Side-chain requirements of a minibinder directed at a DUF3795 domain-containing protein

A surface that mixes charged and nonpolar groups poses a double problem: a binder must cover the nonpolar side chains while compensating any polar group that it takes out of water. The site examined here, on the DUF3795 domain-containing protein from Eubacteriales, was of this kind, with acidic, basic and hydrophobic residues spread over helices and loops.

The target sequence was: MEREKSFACCGLACCLCEVGDCRGCRGEGCPQETDCTLRRCCLNRGLAGCWQCEQFPCGELMLQRPRNRAFLRFLKDRGEAALLERLEADERVGMRYHHPGALTGDYDDLGDEEAIYRHLRGL

The starting design, a 67-residue minibinder, was: QSESEVYFSIYKKLLAKAKKNPSKETLKEFKEGTKKLLKGMPKEGHYYEVLKTLVKKSIKEIKRLAQ

This is the structural model for those sequences.
């Protein structure tokens, strides 16, 4: 886990991302995501990410994904440090953010946004 | 190594074995093995419901692969 990469504006966990060369959406950026609409929107509004937006959740496609919405909702309710701690504990027990060769993983397999959010909160 | 790490390790090994050669027989072995695993877990523990949910999803996937 690379804590310094933290989370993308859209709620992707850059700290657990297995896609090569990404240096974190909110850090130095990812060369393959220079045209990201959500990153540009957050930068233009002076936001750390979509969890700080008054219009959250908006209609953008990434925000319709259950994992993204659950992570963003947790970021809004509990903050980045708390989500990093939860994800680090989950990684230690063997939960995978990515299945081998995939962009989805164990969090996606929990079910919808509510199921993922309940896990993150320990409910 | 925590107890939760042990439980997840057992689950991952059972899943890998079933997915290597998916069949009605390996599905049965997976179901039996994960049933014993879940019986041994504290039901009030944070990861009991997580593993229970992941086992259900894995059964559906193994059935699909065995067709």
């Amino acid at each position: 886990m690379e804590r310094e990469k933290s989370f993308a504006c859209c709620g992707l966990a850059c700290c657990l991302c297995e896609v090569g060369d990404c240096r974190g959406c909110r850090g130095e950026g990812c060369p393959q995501e220079t045209d990201c609409t959500l990153r540009r929107c957050c930068l233009n509004r002076g936001l750390a990410g979509c969890w700080q937006c008054e219009q959250f959740p908006c209609g953008e496609l990434m925000l319709q994904r259950p994992r993204n919405r659950a992570f963003l909702r947790f970021l809004k309710d509990r903050g980045e440090a708390a989500l990093l701690e939860r994800l680090e504990a989950d990684e230690r027990v063997g939960m995978r953010y990515h299945h081998p060769g995939a962009l989805t993983g164990d969090y996606d397999d929990l079910g919808d946004e509510e199921a993922i959010y309940r896990h993150l909160r320990g409910l | 190594q925590s107890e939760s790490e042990v439980y997840f390790s057992i689950y991952k090994k059972l899943l890998a074995k079933a997915k290597k050669n998916p069949s009605k027989e390996t599905l049965k072995e997976f179901k039996e093995g994960t049933k014993k695993l879940l019986k041994g877990m504290p039901k009030e523990g944070h990861y009991y419901e997580v593993l229970k949910t992941l086992v259900k999803k894995s059964i559906k996937e193994i059935k699909r692969l065995a067709q």

Everything said here about structure and binding came from computational prediction, not measurement. The starting design could not be placed on the target with confidence. It served as the first running best, the design on which each variant was built and against which it was ranked.

1. The binder mutations V50→L/L54→Y, both in helix 3, had a negative predicted effect. Neither the starting design nor this variant had a reliable position on the target, so no contacts could explain the difference. Both side chains had grown, and this trial alone could not separate their effects.

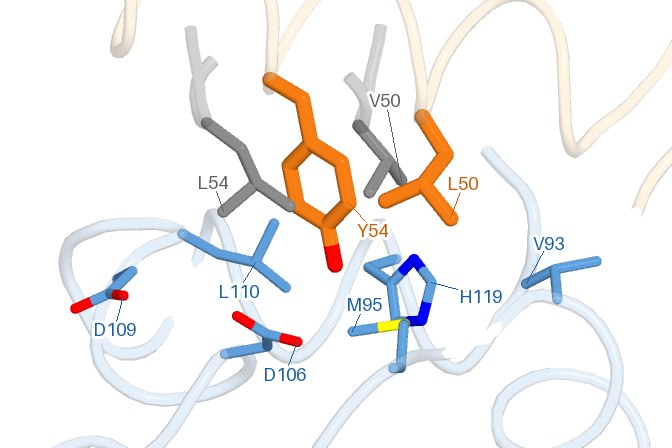
V50→L/L54→Y near target V93, M95, D106, D109, L110 and H119, with old side chains in gray, new ones in orange and target residues in blue. The close-ups each come from a single predicted structure, whose polar contacts are dashed; the text goes by what most predictions agree on, which may be fewer bonds.

2. L54→Y alone gave a predicted gain over the starting design. The complex was now modelled with confidence, and binder Y54 lay against target D106 and formed a hydrogen bond with it. A tyrosine hydroxyl can donate to a carboxylate, whereas leucine offers it no polar partner, which probably accounted for the gain. The comparison with trial 1 also showed that V50→L was unfavorable alongside Y54. L54→Y was carried forward.

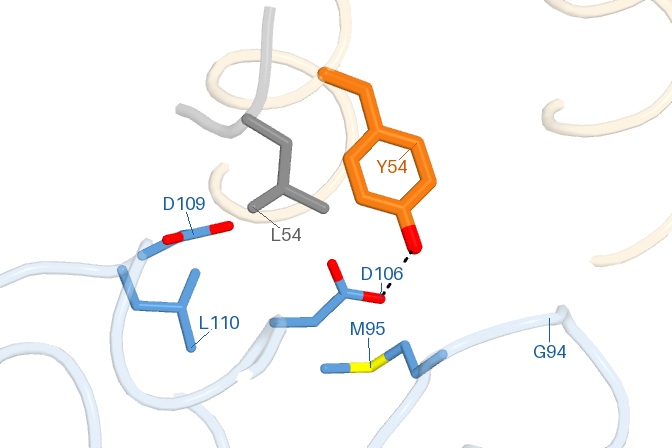
L54→Y with target G94, M95, D106, D109 and L110.

3. H46→L, in the binder loop preceding helix 3, caused a large predicted loss. Binder H46 had hydrogen-bonded to target R86, rested against R86 and G122, and made hydrogen bonds with target H119 involving the backbone of each residue. With leucine, the binding arrangement became uncertain. Leucine retains bulk but has no ring nitrogens, so the polar bonds of the imidazole were likely important in seating this loop.

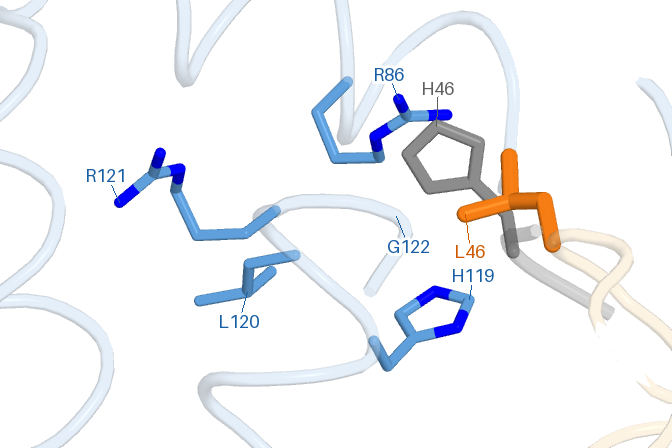
H46→L with target R86, H119, L120, R121 and G122.

4. Predicted affinity was much lower after E44→S/G45→L in the same loop. Binder E44 had only grazed target G122, whereas G45 had joined it through a hydrogen bond between the two backbones. The variant could not be placed reliably. Glycine allows close approach and backbone angles that other residues disfavor, making its removal a plausible cause, although the two mutations were not separated.

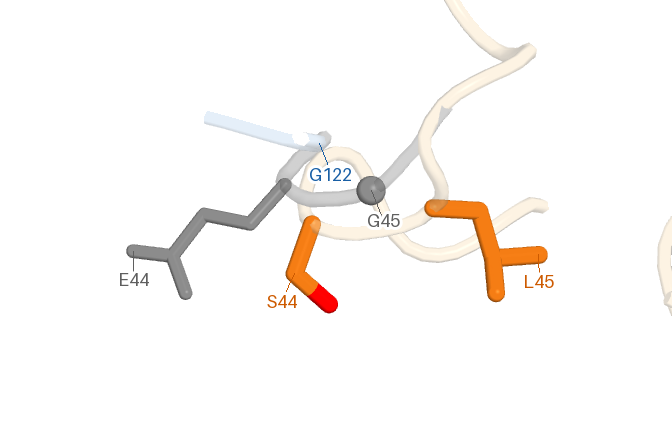
E44→S/G45→L beside target G122, with the variant superimposed on the earlier design's pose.

5. The predicted effect of K57→R, in binder helix 3, was strongly negative. The lysine had formed a salt bridge with target D109, and the arginine variant had no well-defined place on the target. Positive charge alone was evidently insufficient. The broader guanidinium group may have fitted poorly where the compact lysine amine had reached the carboxylate.

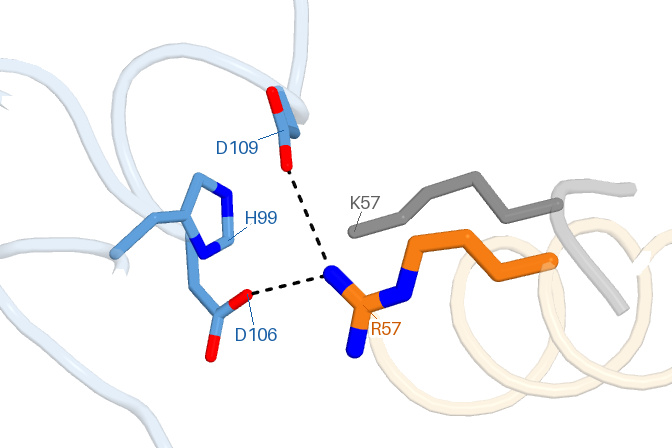
K57→R with target H99, D106 and D109.

6. F8→I, in binder helix 1, lowered predicted affinity sharply. The phenylalanine ring had rested on target V93, and no dependable complex was obtained without it. Isoleucine is also hydrophobic, but it is shorter and branches next to the backbone, so it probably could not reproduce the reach and flat face of the ring.

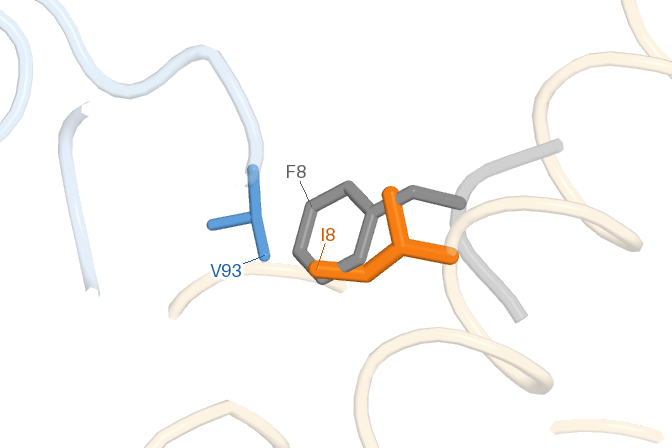
F8→I beside target V93.

7. The binder loop mutations G45→L/Y47→M produced a large predicted loss. Binder Y47 had hydrogen-bonded to target R86 and D90 while lying against D90, V93, M95 and H119, and G45 had supplied the backbone link to target G122. The variant's placement was unresolved. Methionine can make nonpolar contacts but cannot replace a phenolic hydroxyl; since the glycine changed too, neither mutation could be assigned the loss.

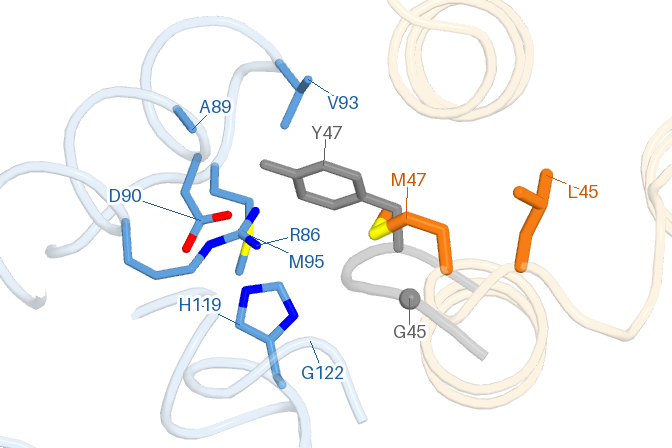
G45→L/Y47→M with target R86, A89, D90, V93, M95, H119 and G122.

8. With G45→E/V50→I, in the binder's loop and helix 3, predicted affinity was lower. Binder V50 had nestled among target M95, L110 and H119, but neither this packing nor the backbone bond from position 45 could be assessed in the uncertain model of the variant. An extra carbon at position 50 may have crowded a snug space, as leucine may have done in trial 1. Glutamate in place of the loop glycine was an equally possible cause.

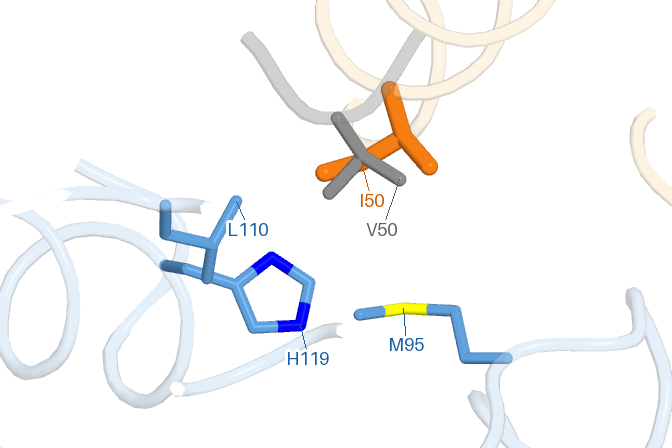
V50→I with target M95, L110 and H119.

9. E5→L/Y54→N, in binder helices 1 and 3, had a strongly negative predicted effect. Binder E5 had made marginal contact with target R92 and V93, while Y54 had both touched and hydrogen-bonded to target D106. No trustworthy arrangement emerged for the variant. Asparagine can donate hydrogen bonds but may have been too short to reach D106, and removing an acid near target R92 could also have contributed.

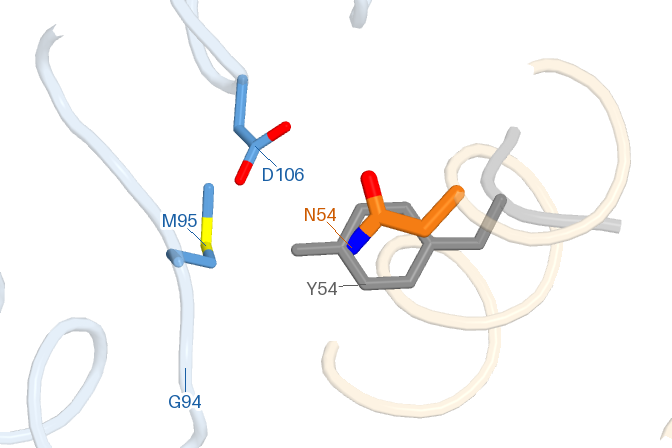
Y54→N with target G94, M95 and D106.

10. K12→R, in binder helix 1, raised predicted affinity. The lysine had made no persistent contact with the target, whereas the arginine formed a hydrogen bond to the backbone of target V93. Its longer reach and several donor groups probably suited the backbone carbonyl. The same substitution had been unfavorable at position 57, where lysine already had a partner. The running best now carried R12 and Y54.

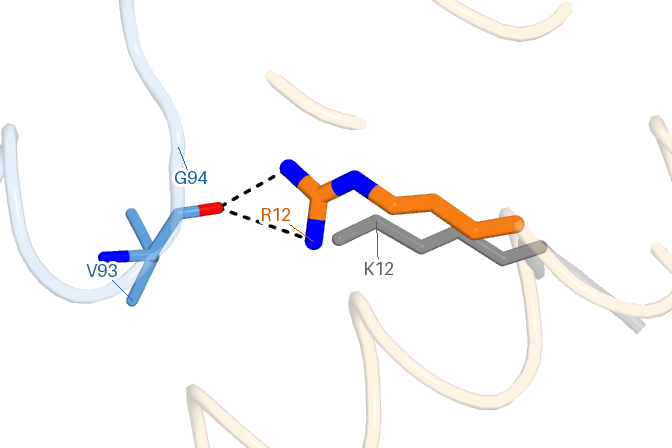
K12→R with target V93 and G94.

11. The predicted effect of S4→E/Y54→K, in binder helices 1 and 3, was positive. At position 54, a salt bridge to target D106 replaced the tyrosine's hydrogen bond and packing. Binder E4, like the serine before it, only brushed target V93, and binder F8 gained contact with target M95. The new charge pair was a plausible source of the gain, but neither mutation was tested alone. Both joined R12 in the running best.

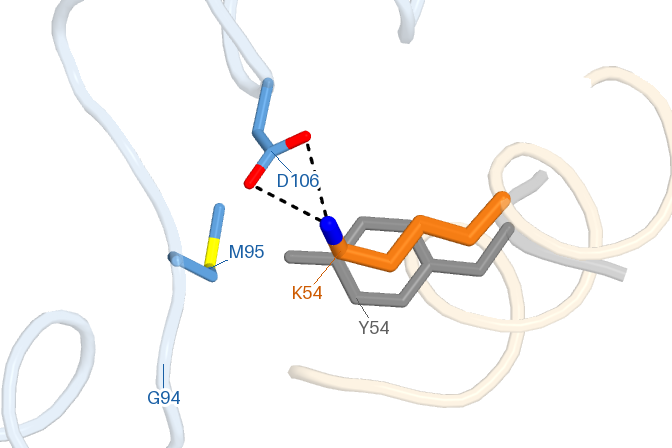
Y54→K with target G94, M95 and D106.

12. A16→E/T53→N, again in binder helices 1 and 3, led to much lower predicted affinity. Position 16 had no lasting target contact in either form. Binder N53 kept the threonine's packing against target D109 and added a hydrogen bond to its backbone, while binder K57 gained contact with target H99. These added contacts did not explain the loss. A cost within the binder, such as asparagine's weak preference for helices, was possible but untested.

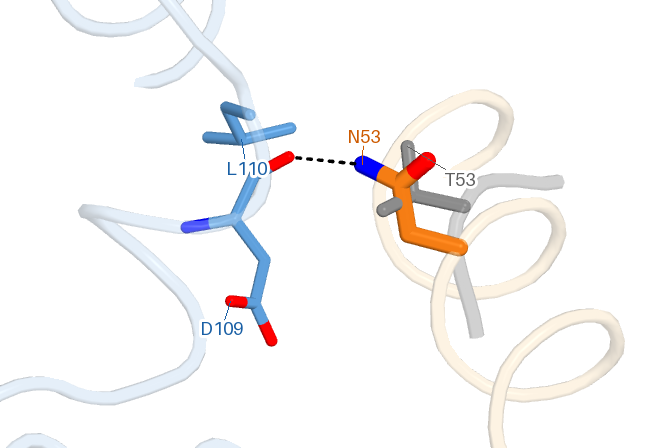
T53→N with target D109 and L110.

13. E4→K, a charge reversal in binder helix 1, resulted in a large predicted loss. Both side chains made only glancing contact with target V93, but binder F8 no longer reached target M95. The effect may therefore have been indirect. An acid near the start of a helix generally stabilizes it more than a base does, and lysine might have altered how helix 1 presented F8.

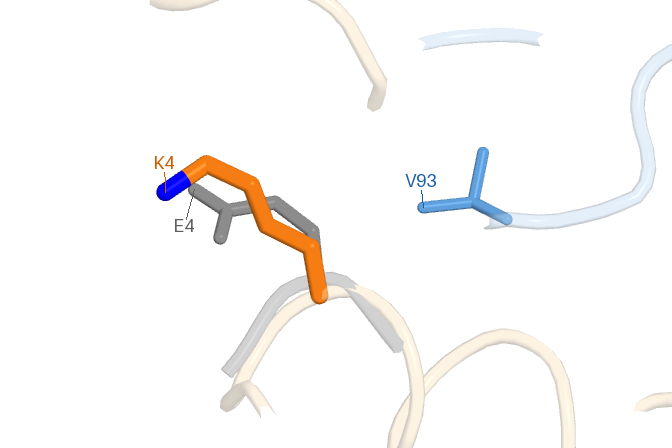
E4→K beside target V93.

14. Y47→W/E49→K, in the binder's loop and helix 3, had a strongly negative predicted effect. Binder Y47 had engaged both polar and nonpolar target residues, whereas E49 had scarcely met target L110. The variant could not be positioned with confidence. The earlier contacts pointed to the tyrosine as the more sensitive residue, though this pair could not exclude an effect of the charge reversal.

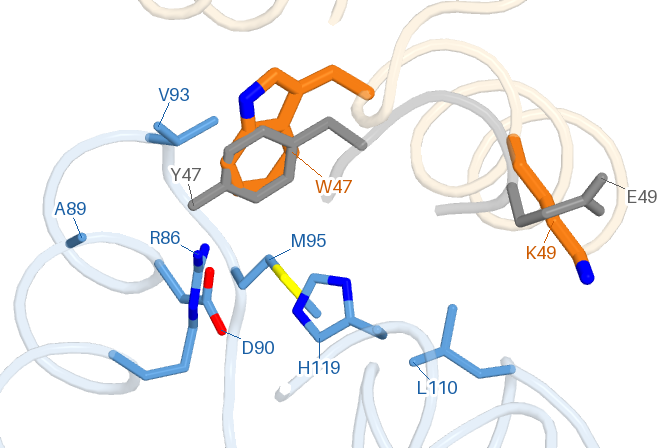
Y47→W/E49→K with target R86, A89, D90, V93, M95, L110 and H119.

15. Y47→W by itself left predicted affinity far lower than that of the running best. The complex was again poorly defined, so tryptophan was sufficient for a large loss, and the effect of E49→K remained unknown. The indole is larger than the tyrosine ring and lacks the hydroxyl suited to target R86 and D90. Aromatic character alone thus appeared inadequate at this position.

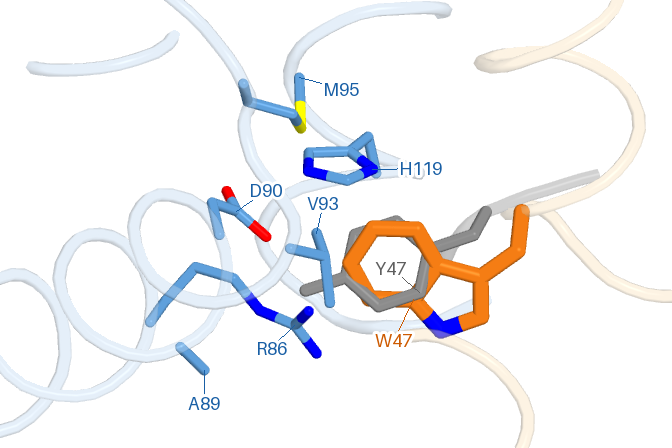
Y47→W with target R86, A89, D90, V93, M95 and H119.

16. F8→L/K54→R, in binder helices 1 and 3, brought a large predicted loss. Binder F8 had covered target V93 and M95, and K54 had paired with target D106; the variant had no reliable binding geometry. Each mutation preserved chemical class while changing shape. The result resembled those of F8→I and K57→R, but the loss could not be divided between the two mutations.

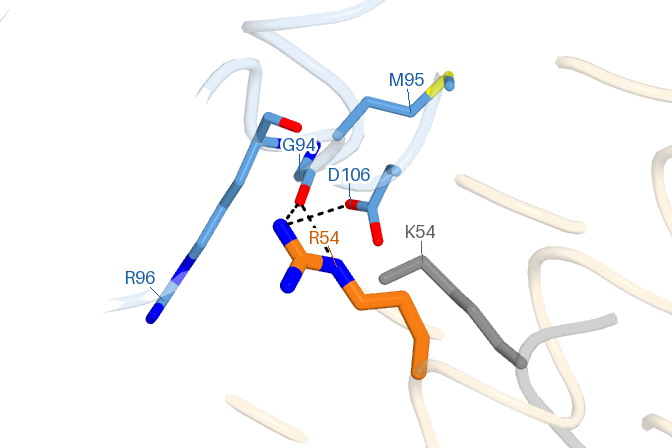
K54→R with target G94, M95, R96 and D106.

The best design overall was that of trial 11, which differed from the start by S4→E/K12→R/L54→K. Its predicted affinity was far higher than that of the starting design, and its interface was modelled with confidence.

Its sequence was: QSEEEVYFSIYRKLLAKAKKNPSKETLKEFKEGTKKLLKGMPKEGHYYEVLKTKVKKSIKEIKRLAQ

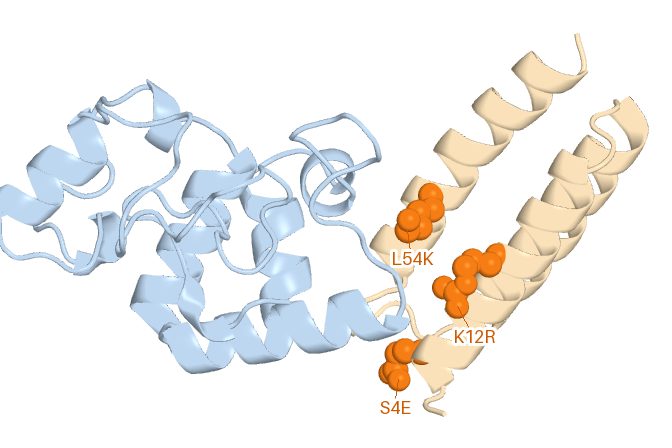
The whole final complex, with the target in pale blue, the binder in pale orange and the side chains of S4→E/K12→R/L54→K as orange spheres.

Taken together, the predictions favored a binder that met this target with a loop and two helices. In the loop, G45 bonded to the backbone of target G122, H46 engaged target R86 and H119, and Y47 combined hydrogen bonds to target R86 and D90 with packing against V93 and M95. In helix 3, they favored a compact hydrophobic V50 against target M95, L110 and H119, and lysines at 54 and 57 opposite target D106 and D109, with T53 also resting on D109. Tyrosine was a workable alternative at 54. In helix 1, they favored an aromatic F8 over target V93 and M95, an arginine at 12 reaching the V93 backbone, and glutamate over lysine at 4, while binder E5 added packing against V93.

The single mutations that the predictions disfavored were H46→L, Y47→W, F8→I, K57→R and E4→K, along with V50→L in the presence of Y54. Every variant that replaced binder G45 also showed a predicted loss, although each carried a second mutation. At established contacts, the predictions favored preserving side-chain shape and hydrogen-bonding groups, since similar charge or hydrophobicity was repeatedly not enough.